# Tuning a minibinder against a YokE-like PH domain protein

The target is a YokE-like PH domain-containing protein from Chryseobacterium, or possibly one domain of it. The site spans helices and neighbouring loops, mixing charged side chains with hydrophobic ones.

Target sequence: MKNIKPNFIEAKFRRSKLMLDKTKLWKTIDILKQQVISSKINLEYDEKELICFYNYDYWWLFTTKNLIVNDNKSLLYISLFEISKIDLPANIKNINHPEAYIDIYFQDKKVKLQLEKFSWPIMIEILKFVTPAKIIIK

Starting minibinder, 66 residues: SREKELIRELVREAREIAKSRDPEYREEIIFIINVLKLYIKYIDLSEDLRKVFRSALRELEEILRE

Every verdict on binding here comes from a prediction, and the structures too are computed rather than measured. Each mutant is built on the best design so far and compared with it.

## 1. L6Y/F31E/N34Y

The binder's Leu6, in helix 1, grazes target Leu18 and Met19. In helix 2, Phe31 rests against target Lys12, Glu125 and Ile126, and Asn34 against Glu125. What do these three replacements do?

Prediction: The modelled interface deteriorates, with no reliable placement of the binder. Glutamate beside target Glu125 may be repelled, though any of the three could be responsible.

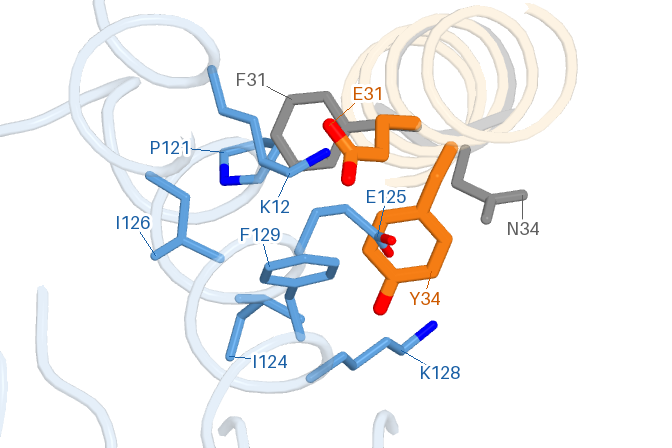
F31E/N34Y laid onto the earlier pose, with old side chains gray, new ones orange, and target residues including Lys12, Glu125 and Ile126 blue. Here and below, any dashes link polar atoms that lie close in one sampled model; the text counts only contacts that most of the models share.

## 2. E28P

Glu28, in binder helix 2, forms salt bridges with target Lys12 and Arg15. How does proline compare?

Prediction: It is expected to hurt. Proline touches Arg15, but both salt bridges vanish. The lost charge probably matters, and proline may also strain the helix.

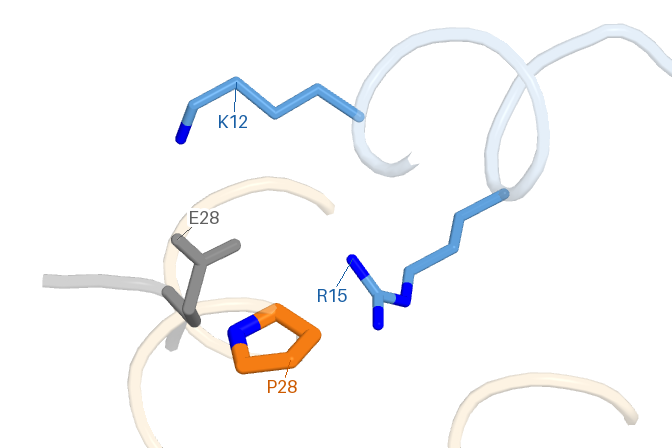
E28P beside target Lys12 and Arg15.

## 3. Y39M

The binder's Tyr39, in helix 2, contacts target Leu18 and Pro121 and hydrogen-bonds to the backbone of Phe118. What happens with methionine?

Prediction: Predicted affinity decreases, and the binding mode becomes uncertain. Methionine lacks the hydroxyl for that bond, and apparently nothing in this design offsets the loss.

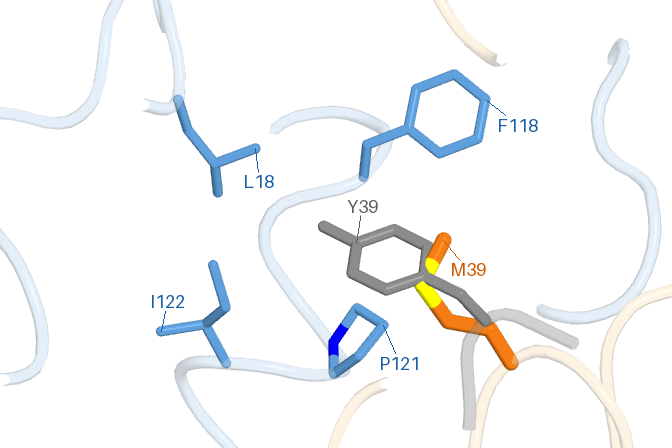
Y39M with target Leu18, Phe118 and Pro121.

## 4. V35F

Midway along binder helix 2, Val35 nestles against target Pro121, Ile122 and Glu125. What does an aromatic ring do here?

Prediction: The predicted effect is negative. No convincing complex emerges, perhaps because phenylalanine is too bulky for the space between the helices.

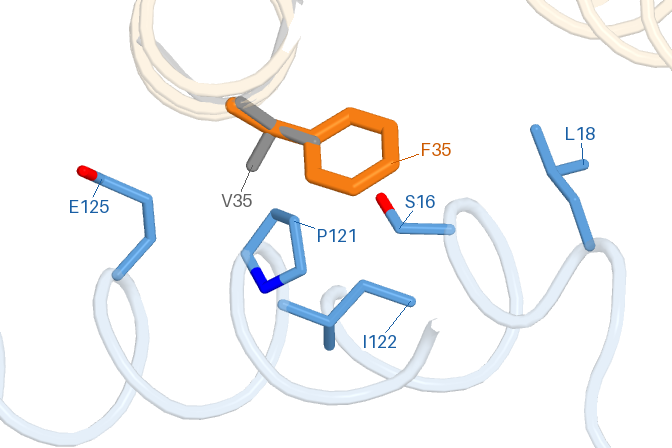
V35F facing target Pro121, Ile122 and Glu125.

## 5. F53M

Phe53, in binder helix 3, has no consistent contact with the target. Does methionine make a difference?

Prediction: The modelled interface improves, and F53M is kept. Met53 only brushes target Leu18, so the contacts do not readily explain the gain.

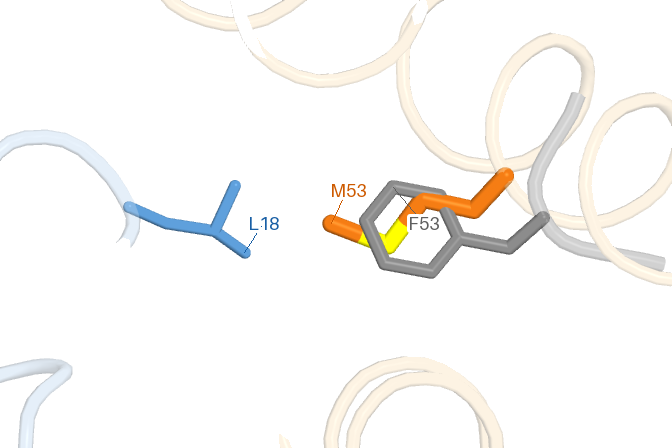
F53M near target Leu18.

## 6. E9R/L10M

In binder helix 1, Glu9 has no regular target partner, while Leu10 skims target Arg15 and Leu18. What comes of replacing both?

Prediction: The pair is predicted to strengthen binding and is carried forward. Met10 settles against target Ser16 and Leu18, while Arg9 finds no lasting contact. Methionine's reach may help, but so might the charge reversal.

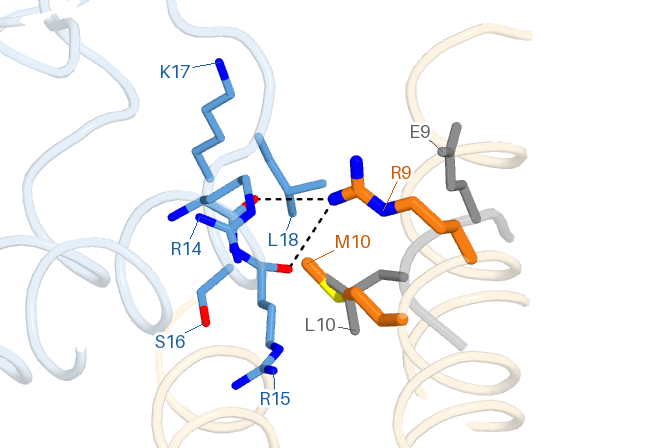
E9R/L10M alongside target Arg15, Ser16 and Leu18.

## 7. I32L/N34D/L38I

Along binder helix 2, Ile32 lightly touches target Ser16, Asn34 meets Glu125, and Leu38 lies against Trp120, Pro121 and Glu125. How do three similarly sized replacements fare?

Prediction: Predicted affinity decreases sharply. The binder sits differently, and none of the three keeps a stable target contact. Aspartate may repel Glu125, or isoleucine's branching may fit poorly.

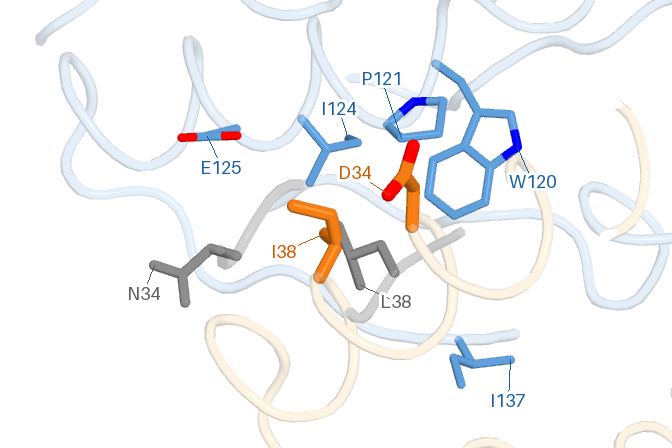
N34D/L38I with target Trp120, Pro121 and Glu125.

## 8. V35L

The binder's Val35 now contacts target Ser16, Ile122 and Glu125. What does leucine, one carbon larger, do?

Prediction: It is expected to hurt badly, leaving the binder without a dependable pose. Together with V35F, this suggests a tight space that rejects larger side chains.

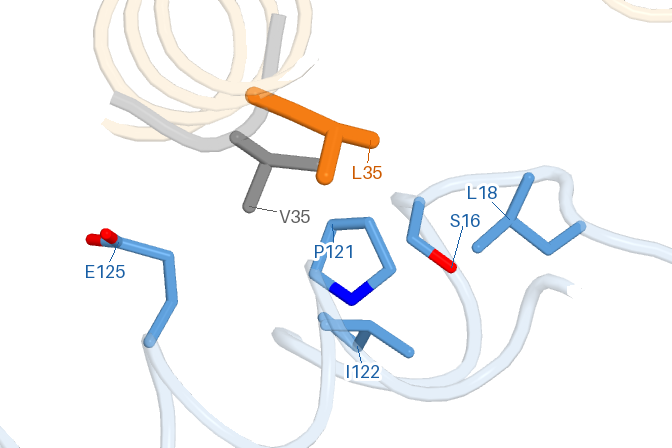
V35L among target Ser16, Ile122 and Glu125.

## 9. R2Q/E3N/L38M

Early in binder helix 1, Arg2 has no persistent target contact and Glu3 leans on target Met19. The binder's Leu38 still meets target Trp120, Pro121 and Glu125. What if all three change?

Prediction: The modelled interface deteriorates severely, and the binder cannot be placed with confidence. Losing leucine's shape at a central position is a plausible cause, though it is not tested alone.

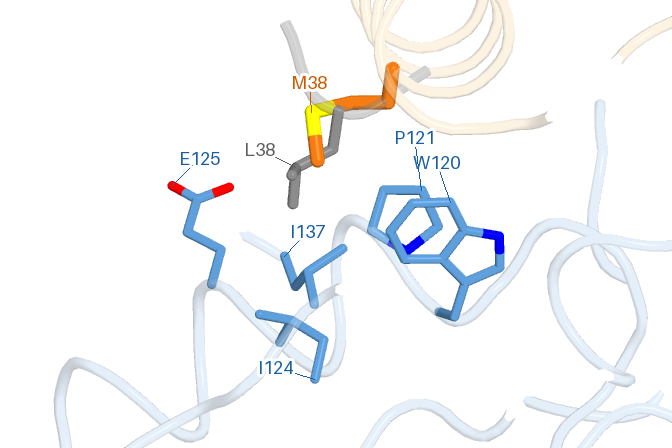
L38M beside target Trp120, Pro121 and Glu125.

## 10. E3D/F31H/Y42F

The binder's Glu3 touches target Met19, and its Phe31 spans target Lys12, Ser16, Glu125 and Ile126. Tyr42, ending helix 2, meets target Lys93, Trp120 and Ile137. How does this combination fare?

Prediction: The predicted effect is strongly negative, with no trustworthy pose. Smaller, more polar histidine may cover the Phe31 patch poorly, but the other replacements could contribute.

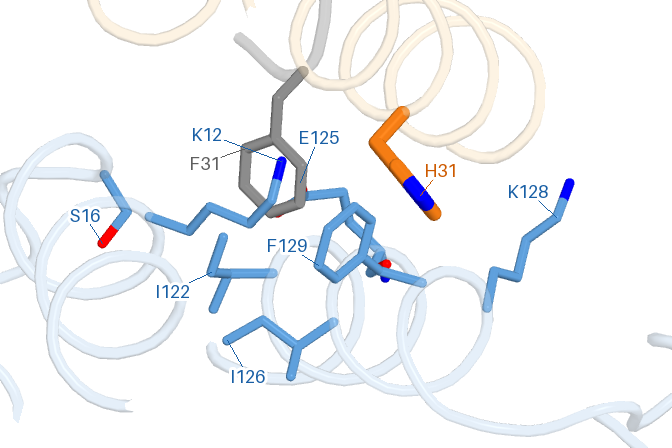
F31H with target Lys12, Ser16, Glu125 and Ile126.

## 11. E13A

Glu13, in binder helix 1, starts out salt-bridged to target Arg15 but now only grazes it. What does trimming it to alanine do?

Prediction: Predicted affinity is about unchanged, and the replacement is not kept. Alanine also grazes Arg15, suggesting the charge adds little by now. Binder Val35 and Tyr39 gain contacts with target Pro121 and Phe118, respectively, without evident benefit.

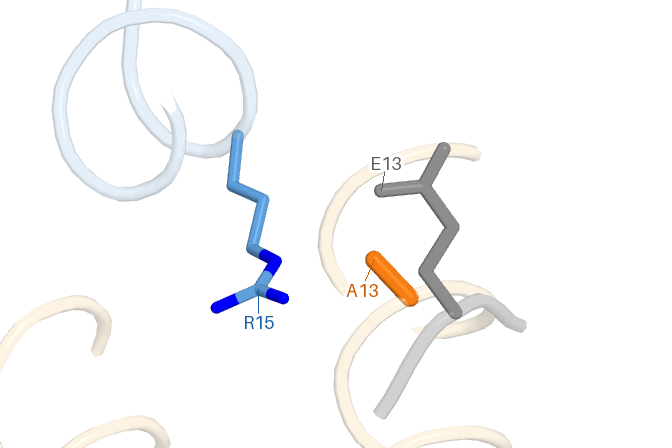
E13A next to target Arg15.

## 12. I17V

One turn further along, the binder's Ile17 rests on target Arg15. Does the shorter valine change anything?

Prediction: The predicted effect is roughly neutral, so Ile17 stays. Valine just reaches Arg15, while binder Val35 picks up target Pro121. A branched hydrophobic side chain seems sufficient here.

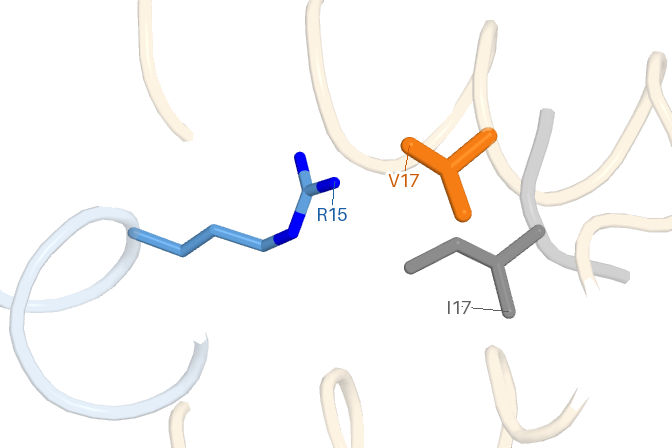
I17V next to target Arg15.

## 13. E3N

The binder's Glu3 lies against target Met19. What does asparagine do on its own?

Prediction: Predicted affinity increases, and E3N joins the best design so far. Asn3 contacts target Leu18 and Met19 and hydrogen-bonds to the Met19 backbone, probably anchoring this end of the helix. Binder Arg2 and Leu6 also gain Met19, although Met10 loses Leu18. This points to R2Q or L38M as the trouble in mutant 9.

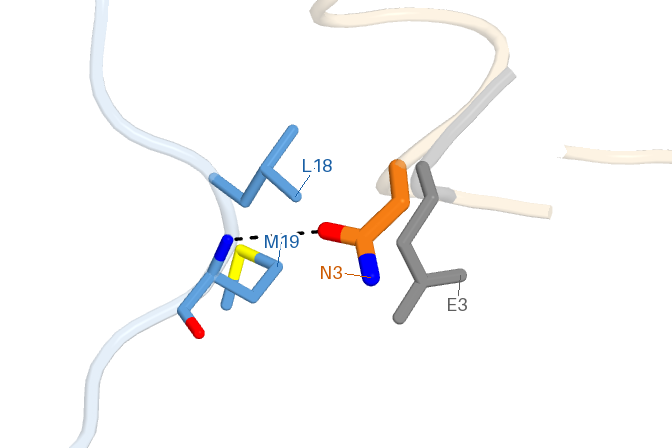
E3N with target Leu18 and Met19.

## 14. Y39M/D44N

The binder's Tyr39 contacts target Leu18, Phe118 and Pro121, retaining its backbone hydrogen bond. Asp44, in the following loop, touches target Ile95. What happens when both are replaced?

Prediction: This mutant is predicted to weaken binding greatly. Met39 keeps Leu18 and Pro121 but loses Phe118, and Asn44 hardly reaches Ile95. Binder Asn3 and Arg9 lose hydrogen bonds to the target backbone, suggesting that the disturbance spreads to helix 1.

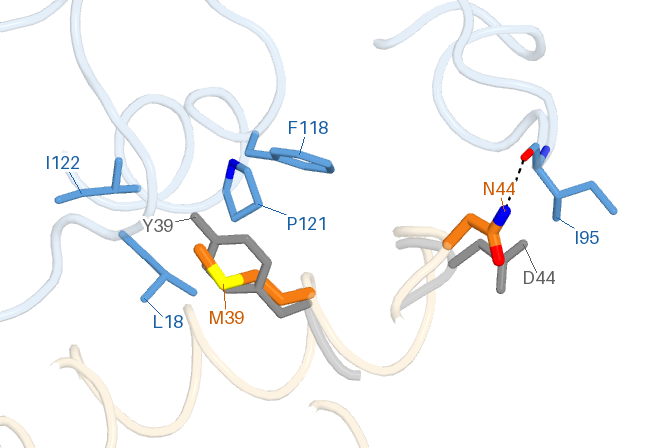
Y39M/D44N with target Leu18, Ile95, Phe118 and Pro121.

## 15. R21G/E24Y/Y39M

Arg21 and Glu24, in the loop between binder helices 1 and 2, make no sustained target contact. Tyr39 still holds target Leu18, Phe118 and Pro121. What does this trio do?

Prediction: The modelled interface improves, and all three are kept. Tyr24 meets target Phe8, and Met39 retains all three neighbours without the hydrogen bond. Binder Leu38 and Ile43 gain target Ile124 and Lys117, respectively. Since Y39M alone is expected to hurt in an earlier design, the loop replacements may compensate through aromatic packing or flexibility, but their effects cannot be separated.

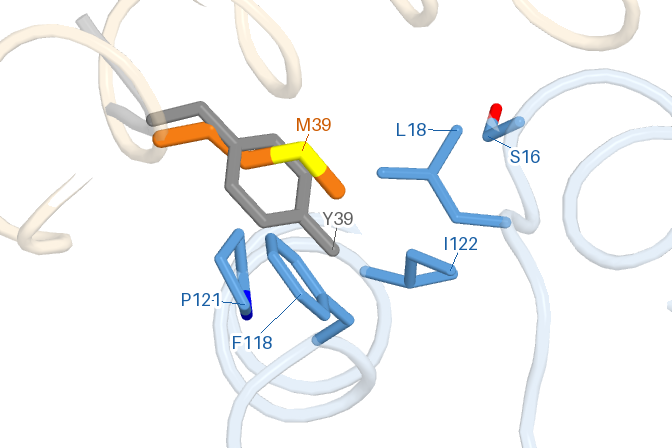
Y39M among target Leu18, Phe118 and Pro121.

## 16. I17A

The binder's Ile17 still lies against target Arg15. How does alanine compare?

Prediction: It is expected to hurt substantially. The contact disappears and the binder adopts another pose. Given that valine is tolerated, this position probably needs some minimum hydrophobic bulk.

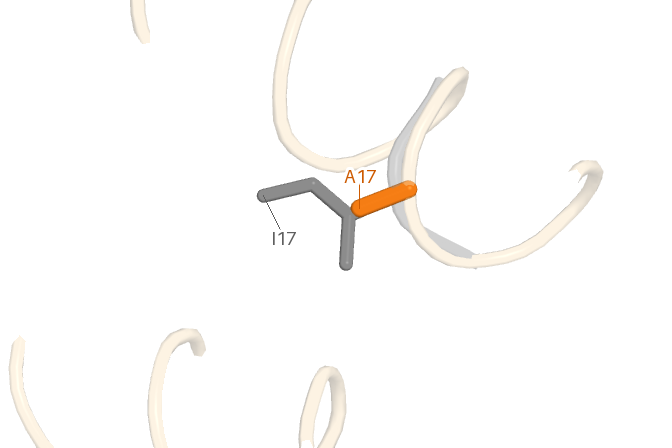
I17A, with the old binder laid onto the new pose.

## What this target wants

The overall best is mutant 15, carrying E3N/E9R/L10M/R21G/E24Y/Y39M/F53M. Its interface is confidently modelled, and it is predicted to bind far better than the start.

Final sequence: SRNKELIRRMVREAREIAKSGDPYYREEIIFIINVLKLMIKYIDLSEDLRKVMRSALRELEEILRE

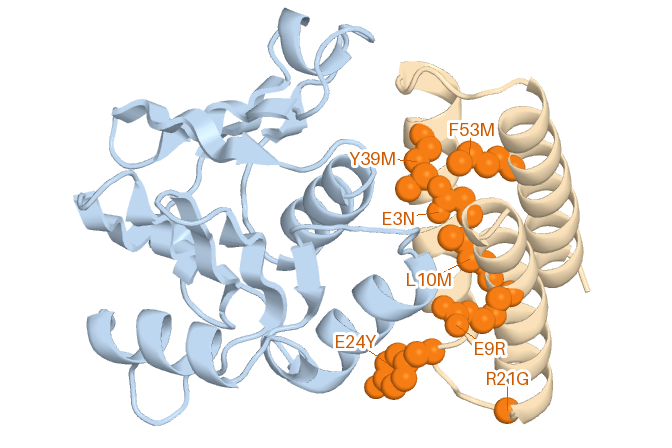
The final complex, with the target pale blue, the binder pale orange, and side chains that differ from the start as orange spheres.

The predictions favor a closely fitted hydrophobic face on binder helix 2. Aromatic Phe31, small Val35 and Leu38 cover the target helix from Trp120 to Ile126. Larger side chains at 35 are disfavored; the case for preserving 31 and 38 rests on combined replacements. Position 39 suits tyrosine, with methionine favored only alongside the loop replacements.

Around that core, the predictions favor an acidic Glu28 facing target Lys12 and Arg15, isoleucine or valine at 17, and Asn3 hydrogen-bonding to the backbone of target Met19. Methionine is favored at binder position 53, while Met10 and Tyr24 add contacts whose individual value is untested. They argue against proline at 28, alanine at 17 and, more tentatively, acidic side chains at 31 or 34 beside target Glu125.